Client: My target is the viral A-type inclusion protein from Emticicia.

Target sequence: MKALLYILLAVITFSCANKYAEEAAKLKTETFKLHDEIMPVSMELETYRNKVMKKAETMDSTAKNQALEISKQLDQAYTDMEAWMPKLGDAADMKDGQEKVTALTELKAEGNKLKQKTIDARKKAEDFLK

Starting antibody Fv: VH: QVQLQESGPGLVKPSETLSLTCTVSGFEIEYHYLHWVRQAPGKGLEWLGVIVHGGSTFYNTPFTSRLTISVDTSKNQFSLKLSSVTAADTAVYYCARPYDSYLDHWGQGTLVTVSS VL: EIVLTQSPDFQSVTPKEKVTITCRASQSVIKRLHWYQQKPDQSPKLLIKHATELESGIPSRFSGSGSGTDFTLTINSLEAEDAATYYCQQLTLFLMTFGQGTKLEIK

Modelled complex:
Amino acid sequence: MKALLYILLAVITFSCANKYAEEAAKLKTETFKLHDEIMPVSMELETYRNKVMKKAETMDSTAKNQALEISKQLDQAYTDMEAWMPKLGDAADMKDGQEKVTALTELKAEGNKLKQKTIDARKKAEDFLK
Amino acid sequence: QVQLQESGPGLVKPSETLSLTCTVSGFEIEYHYLHWVRQAPGKGLEWLGVIVHGGSTFYNTPFTSRLTISVDTSKNQFSLKLSSVTAADTAVYYCARPYDSYLDHWGQGTLVTVSS
Amino acid sequence: EIVLTQSPDFQSVTPKEKVTITCRASQSVIKRLHWYQQKPDQSPKLLIKHATELESGIPSRFSGSGSGTDFTLTINSLEAEDAATYYCQQLTLFLMTFGQGTKLEIK
């Protein structure tokens, strides 16, 4: 009876560890897919900022203030990407378990918000440049 | 424990392609960026480029036509190829892993001499 | 491209003295400026990150200061083993640059 109980406890522990490992693998795939979607847009943000500021040089003070606000949003989206990227590597390197799943879940949510922020900043720049 | 080790031929003929590998351990290679940096004898550090997740690369401007950085996740290896080499490409070549905007882990470096 | 210019190129120093090395960026890098030490035939070693943050395991005689374009590495009470070449480094928009280096020699 005691040996059977130890075997049952070991099986339960192993099953929980496998579940966390499977969920972490899924979250890694999804979160790094977000990275790959955002990265091309992030690479464009400096170019958009330069074009926005260049166009505004010959415009009135209202348009210059709008250009400065758009430039600030482009810079913030880029800075947020730089801050997010190393966290992905850190989380991917964690040992399998609940902590890893929690970290990747939070990073995925942060990545979805960053994606929207990055796309929105580009859209505002595109609209200004029309 | 994070480790990086460069390897490749120590001697390359002018006009040929320099080819190096960086073998890594202690981290999941596909989820990290990798930089290449070189140092000519008696000279300073020169950044060559980086490969990021998904295989995108960014190269230092003078090297954009000659440099290729790649990754093989099945071998835990990054690779560097530099085509059309001259004596000016003689250097110690380092691979290095970034954290944020700095390089927190470096390989020991490998000397490549370009000579007839 | 952001150019990092170090000063001096070379300095001969006496043990126990205070040593100051500067790095000037051609554009603001805010605090994304890092310092490395390199001894002969060795890989560079990270000393200071984000202009002022001492890397784990680095002696407290090393310190960094500055932000924007002007940065300083200070060695208080130089030790003989501090004879090395020192580099500043930045990374902005996936483009990395190094300063030209500062070589310290012990008198």

Consultant: The structures and binding effects discussed here all come from computed predictions, not measurements.

Client: Numbering each chain sequentially, is the heavy E28S variant a weaker or stronger partner for the target?

Consultant: Stronger, the prediction suggests. In CDR-H1, heavy E28 forms a salt bridge with target K28 and a backbone hydrogen bond to target D93. Serine gives up the bridge but adds another hydrogen bond to D93. A small neutral donor may suit that acidic neighbor better, though contacts also shift elsewhere: heavy Y31 gains target G89, and light R32 loses its bridge to target E82. E28S joins the parent sequence.

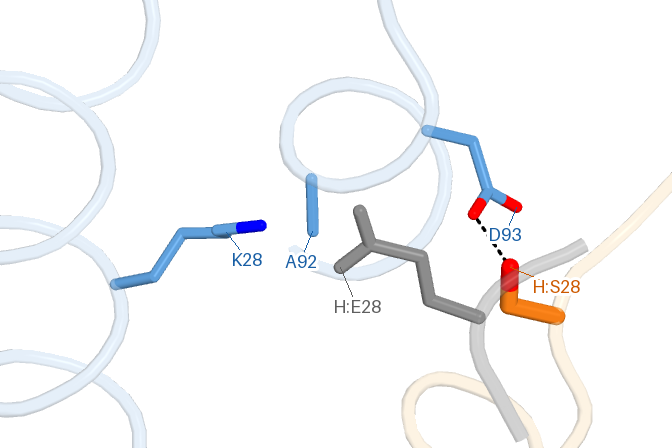
Heavy E28S, with the old side chain in gray, the new in orange, and target K28, A92 and D93 in blue. Here and below, any dashes link polar atoms that lie close in one sampled model; a bond that most other predictions lack is treated as absent in the text.

Client: Is the variant with heavy E30R and H53Y worse at binding than the parent sequence?

Consultant: Yes, it is predicted to be far worse. Heavy E30 has no stable target contact, while H53 in CDR-H2 rests against target F32 and H35. The variant has no reliable bound structure. Tyrosine might crowd that patch, but either mutation could be responsible.

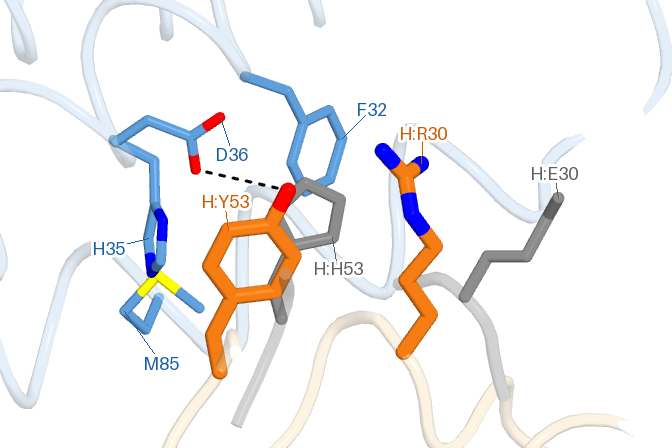
Heavy H53Y and E30R beside target F32, H35, D36 and M85.

Client: Should I expect heavy Y33L with light R32E to leave binding intact, or change it?

Consultant: Expect a large change for the worse. Heavy Y33 hydrogen-bonds to target H35 and lies against M85, while light R32 hydrogen-bonds to target T79. The new arrangement is uncertain, but leucine lacks the hydroxyl, and glutamate would bring negative charge near target E82. Both could contribute.

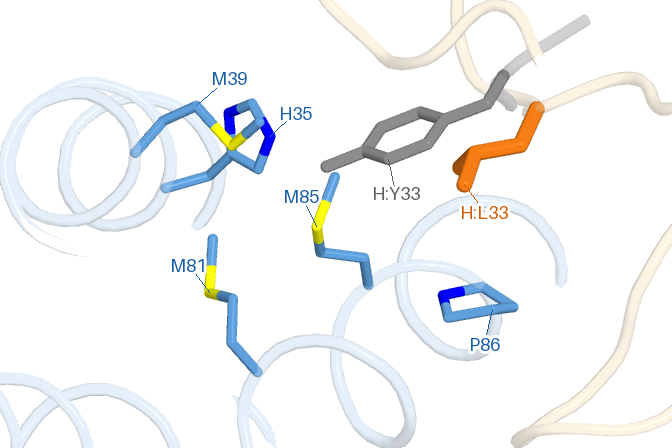
Heavy Y33L among target H35, M39, M81, M85 and P86.

Client: Is the heavy Y31R variant worth synthesizing if my goal is tighter binding?

Consultant: No, its predicted binding is much weaker. Heavy Y31 hydrogen-bonds to target K28 and nestles against F32, G89 and A92. With arginine, the antibody cannot be placed confidently. A flexible, charged chain probably replaces the ring poorly on this largely nonpolar patch beside a lysine.

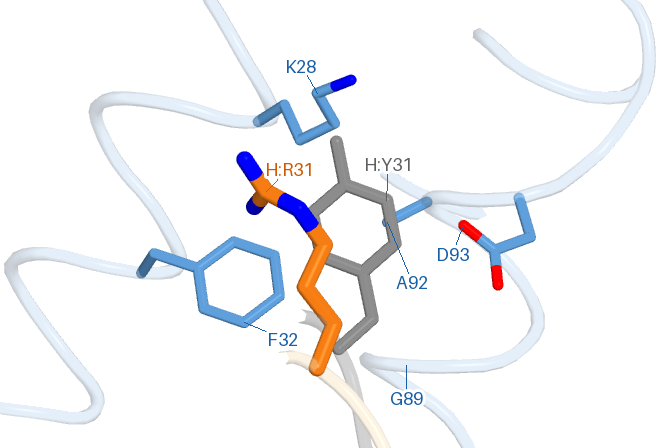
Heavy Y31R with target K28, F32, G89, A92 and D93.

Client: Does heavy F27K make a weaker or stronger partner?

Consultant: Much weaker, by the prediction. Heavy F27 only grazes target D93, and the lysine variant has no dependable pose, so direct contacts don't explain the loss. The ring may support the shape of CDR-H1.

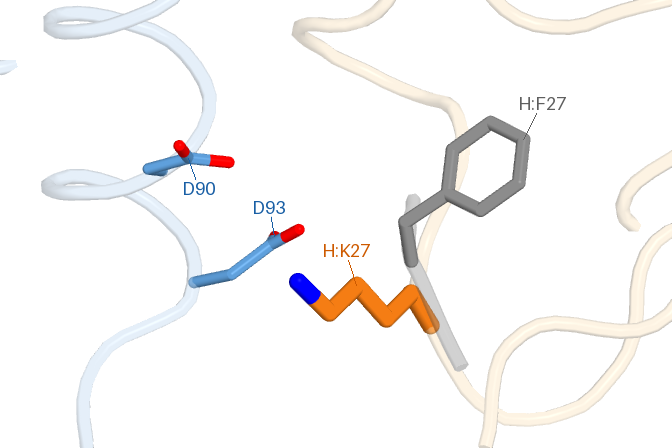
Heavy F27K near target D90 and D93.

Client: Does the heavy S101R variant bind worse than the parent sequence?

Consultant: Yes, it is computed to be worse. Heavy S101, in CDR-H3, makes only glancing contact with target E82. Arginine could in principle pair with that acid, but no trustworthy complex emerges. There may be too little room for it.

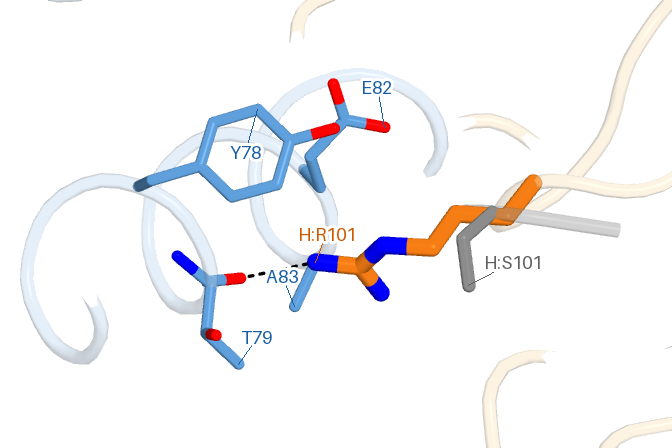
Heavy S101R alongside target Y78, T79, E82 and A83.

Client: Would heavy Y99N leave binding intact, or change it?

Consultant: It is predicted to change it greatly, for the worse. Heavy Y99 in CDR-H3 leans on target P86, and the variant's binding geometry is unresolved. Asparagine may be too short to replace that contact or reach another partner.

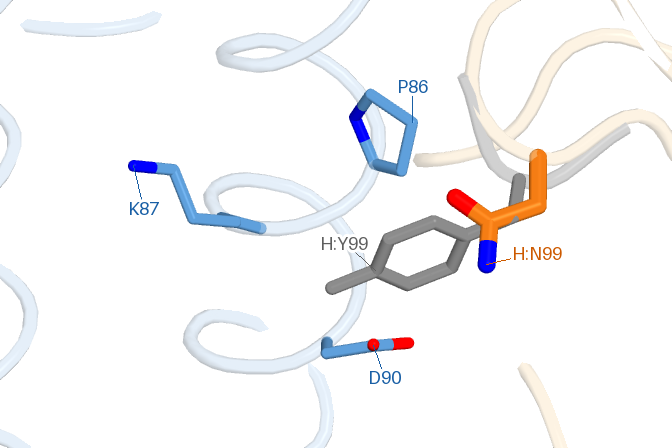
Heavy Y99N with target P86, K87 and D90.

Client: For tighter binding, is heavy Y31F with heavy Y33Q worth making?

Consultant: No, expect it to bind far worse. The mutations remove the tyrosine hydroxyls at positions that hydrogen-bond to target K28 and H35, and Y33Q also removes the ring against target M85. Those losses plausibly matter, but the new pose is uncertain and I can't divide the blame.

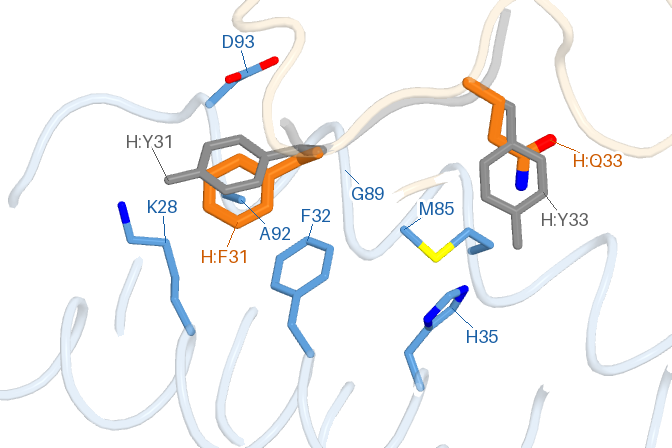
Heavy Y31F and Y33Q laid onto the parent's pose, with target K28, F32, H35 and M85.

Client: Is the variant with heavy R97S and Y99L a weaker or stronger partner?

Consultant: Far weaker, it appears from the prediction. Heavy R97 just brushes target D90, while heavy Y99 meets target P86. No convincing pose remains. Losing a positive charge near D90 could hurt, as could shortening residue 99, but the pair doesn't separate these effects.

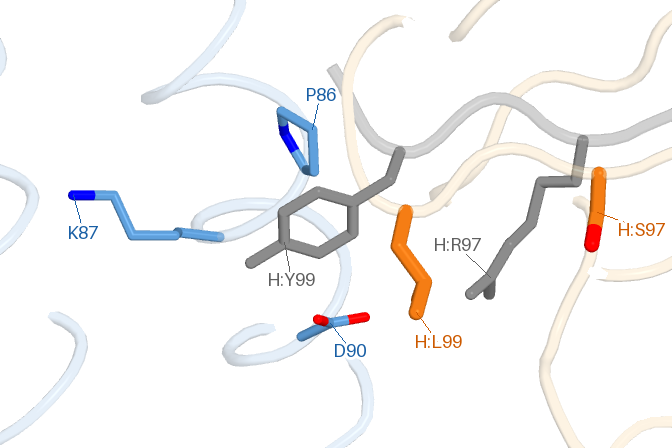
Heavy Y99L and R97S near target P86, K87 and D90.

Client: Is the heavy Y99R variant worse at binding than the parent sequence?

Consultant: No, it is predicted to be far better. Heavy residue 99 trades packing against target P86 for a salt bridge with target D90. Arginine seems to supply both the reach and the charge for that acid, which asparagine and leucine lack. The parent sequence now carries heavy E28S and Y99R.

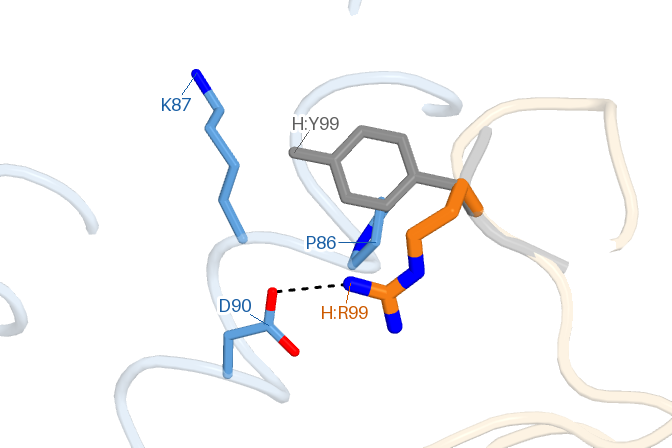
Heavy Y99R beside target P86, K87 and D90.

Client: Should I expect heavy F27Y with light L93W to preserve binding, or change it?

Consultant: Expect binding to stay about the same. Heavy residue 27 remains aromatic and still skims target D93. In CDR-L3, tryptophan keeps leucine's contacts with target E46 and Y78 and adds L45, L74 and D75. However, heavy S28 and Y31 lose their hydrogen bonds to the target, perhaps offsetting the extra packing. Neither mutation is kept.

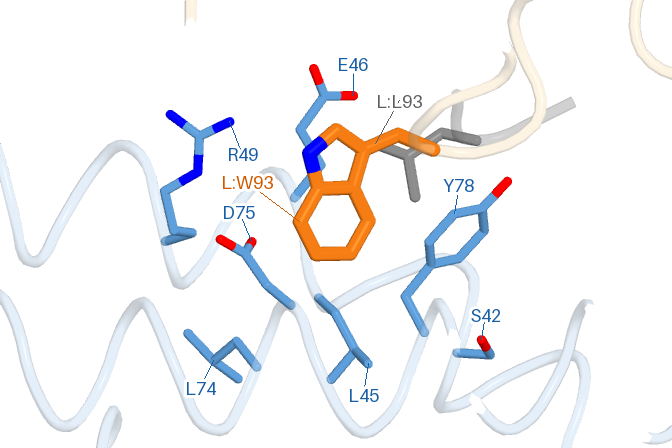
Light L93W among target L45, E46, L74, D75 and Y78.

Client: Is heavy H32T worth synthesizing for a tighter binder?

Consultant: No, predicted binding falls sharply. Heavy H32 in CDR-H1 sits against target G89 and D90, hydrogen-bonding to the G89 backbone and to D93. The variant cannot be positioned reliably, and threonine is probably too short to span those partners.

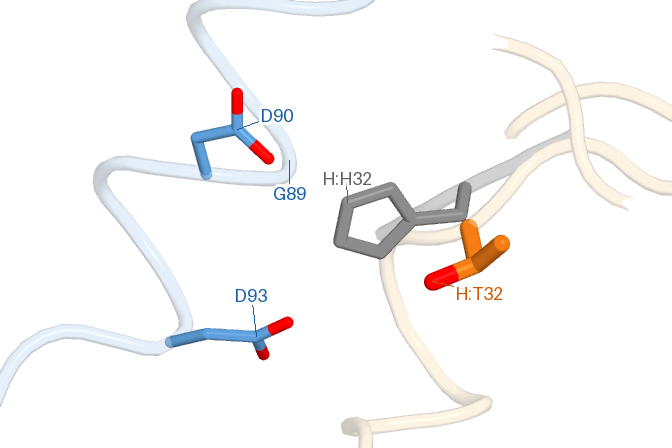
Heavy H32T with target G89, D90 and D93.

Client: Is the heavy S28N variant a weaker or stronger partner?

Consultant: Apparently neither, as modelled. Asparagine retains the backbone hydrogen bond to target D93 but loses serine's additional one. That suggests the extra bond is dispensable, and that E28S may help mainly by removing negative charge near D93. Serine stays.

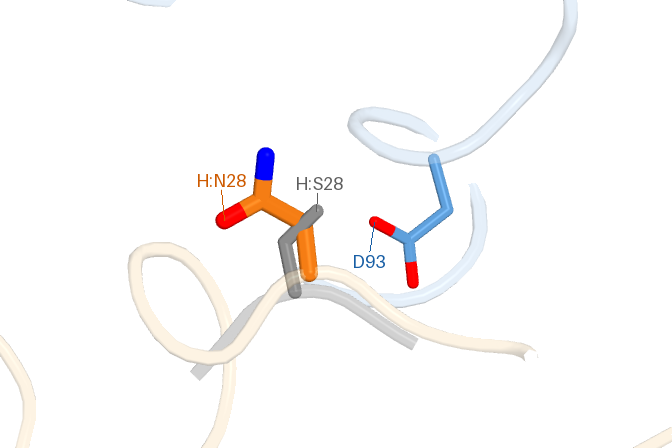
Heavy S28N next to target D93.

Client: Does light R32Y bind worse than the parent sequence?

Consultant: Yes, far worse in the prediction. In this parent, light R32 in CDR-L1 hydrogen-bonds to target T79 and forms a salt bridge with E82. The variant lacks a credible pose. Tyrosine cannot supply the charge, and its rigid ring may fit poorly.

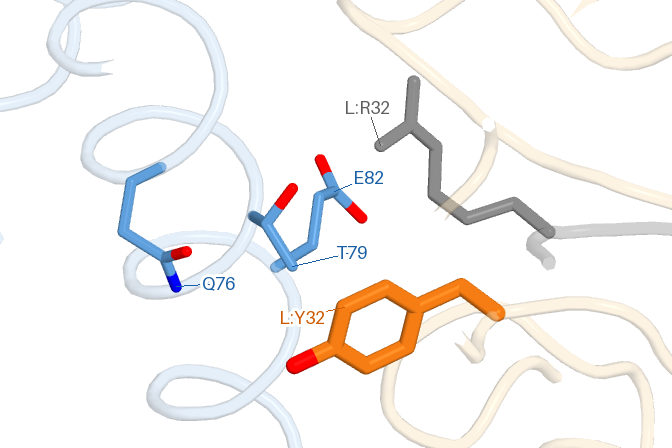
Light R32Y beside target Q76, T79 and E82.

Client: Would heavy P98L with light L91A leave binding intact, or change it?

Consultant: Change it for the better, the prediction says. Heavy residue 98 has no persistent target contact before or after, and light residue 91 stays at the fringe of target E82. Elsewhere, heavy Y33 gains packing against target M39 and light Q27 bonds to target E46, while heavy H32, heavy H53 and light R32 lose some interactions. The benefit may come indirectly from how the CDR3 loops settle, and neither mutation can take sole credit. Both enter the parent sequence.

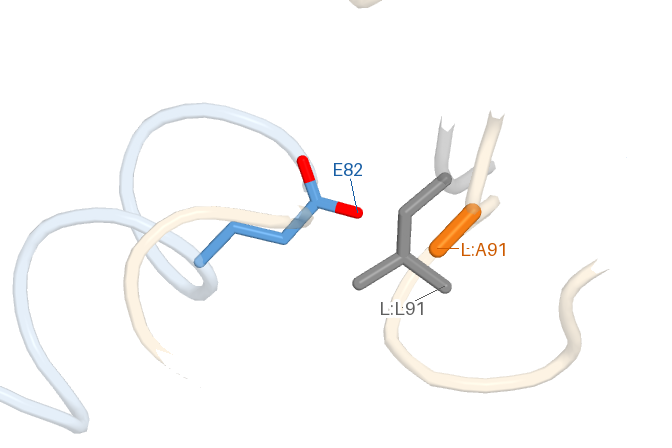
Light L91A near target E82.

Client: Is the heavy D100R variant worth making if I want tighter binding?

Consultant: No, it is expected to bind worse. Heavy D100 in CDR-H3 lies against target E82 and A83, despite sharing E82's charge. Arginine keeps that packing and removes the mismatch, so local contacts don't explain the result. Heavy Y33 loses target M39 and light Q27 loses target E46, hinting at a wider rearrangement.

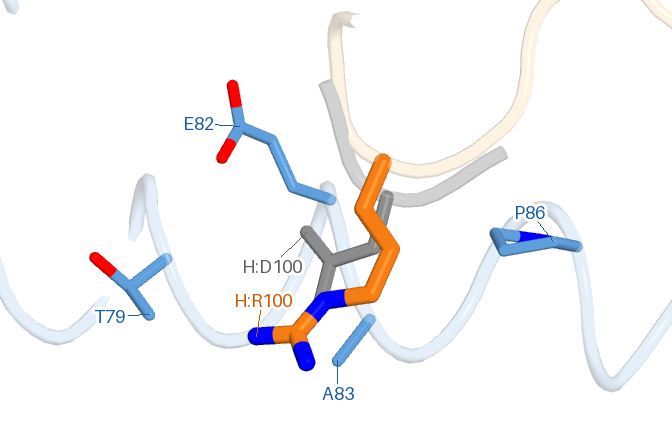
Heavy D100R with target T79, E82, A83 and P86.

Client: Does light R32T give a weaker or stronger partner?

Consultant: Weaker, according to the prediction. Light R32 presses against target T79 and E82 and pairs with the latter's charge, whereas threonine hardly reaches Y78, T79 or E82. As with tyrosine, losing the long, positive side chain is the likely cost.

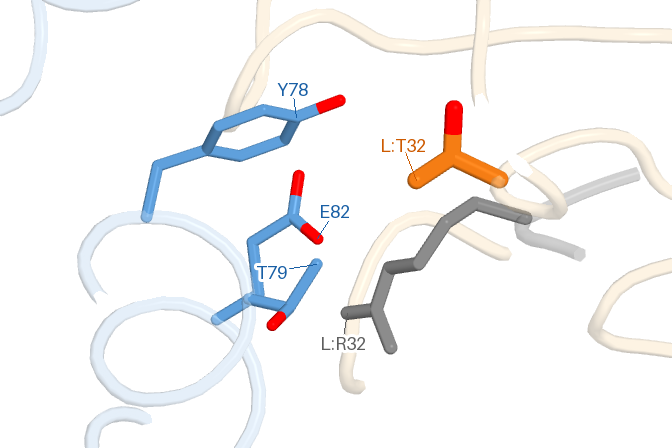
Light R32T alongside target Y78, T79 and E82.

Client: Which sequence comes out best overall?

Consultant: The one with heavy E28S, P98L and Y99R plus light L91A. It is predicted to bind far better than the start, with a confidently modelled interface.

Final sequence: VH: QVQLQESGPGLVKPSETLSLTCTVSGFSIEYHYLHWVRQAPGKGLEWLGVIVHGGSTFYNTPFTSRLTISVDTSKNQFSLKLSSVTAADTAVYYCARLRDSYLDHWGQGTLVTVSS VL: EIVLTQSPDFQSVTPKEKVTITCRASQSVIKRLHWYQQKPDQSPKLLIKHATELESGIPSRFSGSGSGTDFTLTINSLEAEDAATYYCQQATLFLMTFGQGTKLEIK

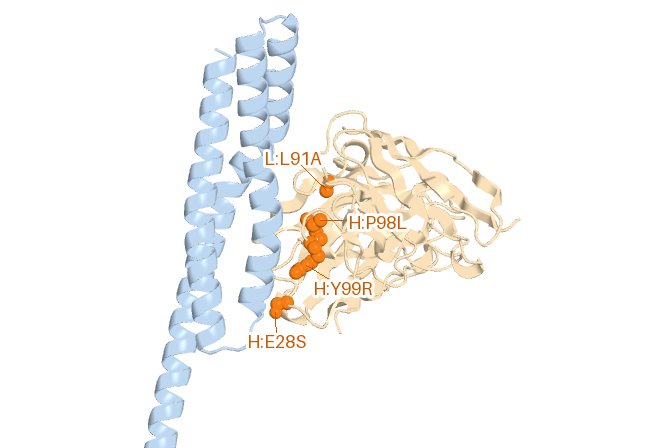
The whole final complex, with the target in pale blue, the binder in pale orange, and side chains that differ from the start as orange spheres.

Client: What does this target want from a binder?

Consultant: The predictions favor well-placed partners for the acids on its helices: arginine at heavy 99 for target D90, arginine at light 32 for target E82, and heavy H32 plus a small neutral polar residue at heavy 28 for target D93.

They also favor rings that both pack and hydrogen-bond. Heavy Y31 covers target K28, F32, G89 and A92, heavy Y33 meets target H35, M39 and M85, and heavy H53 engages target F32 and D36. In the final model, hydrophobic heavy F58, light L93 and light F94 cover the methionine-rich surface around target M43. Behind the contacts, the preference is for an aromatic at heavy 27, and for heavy L98 together with light A91.

They argue against shortening the main contact residues or adding arginine simply because an acid is nearby, since it helps at heavy 99 but hurts at heavy 100 and 101. Broader packing need not improve predicted binding either, as the variant containing light L93W shows.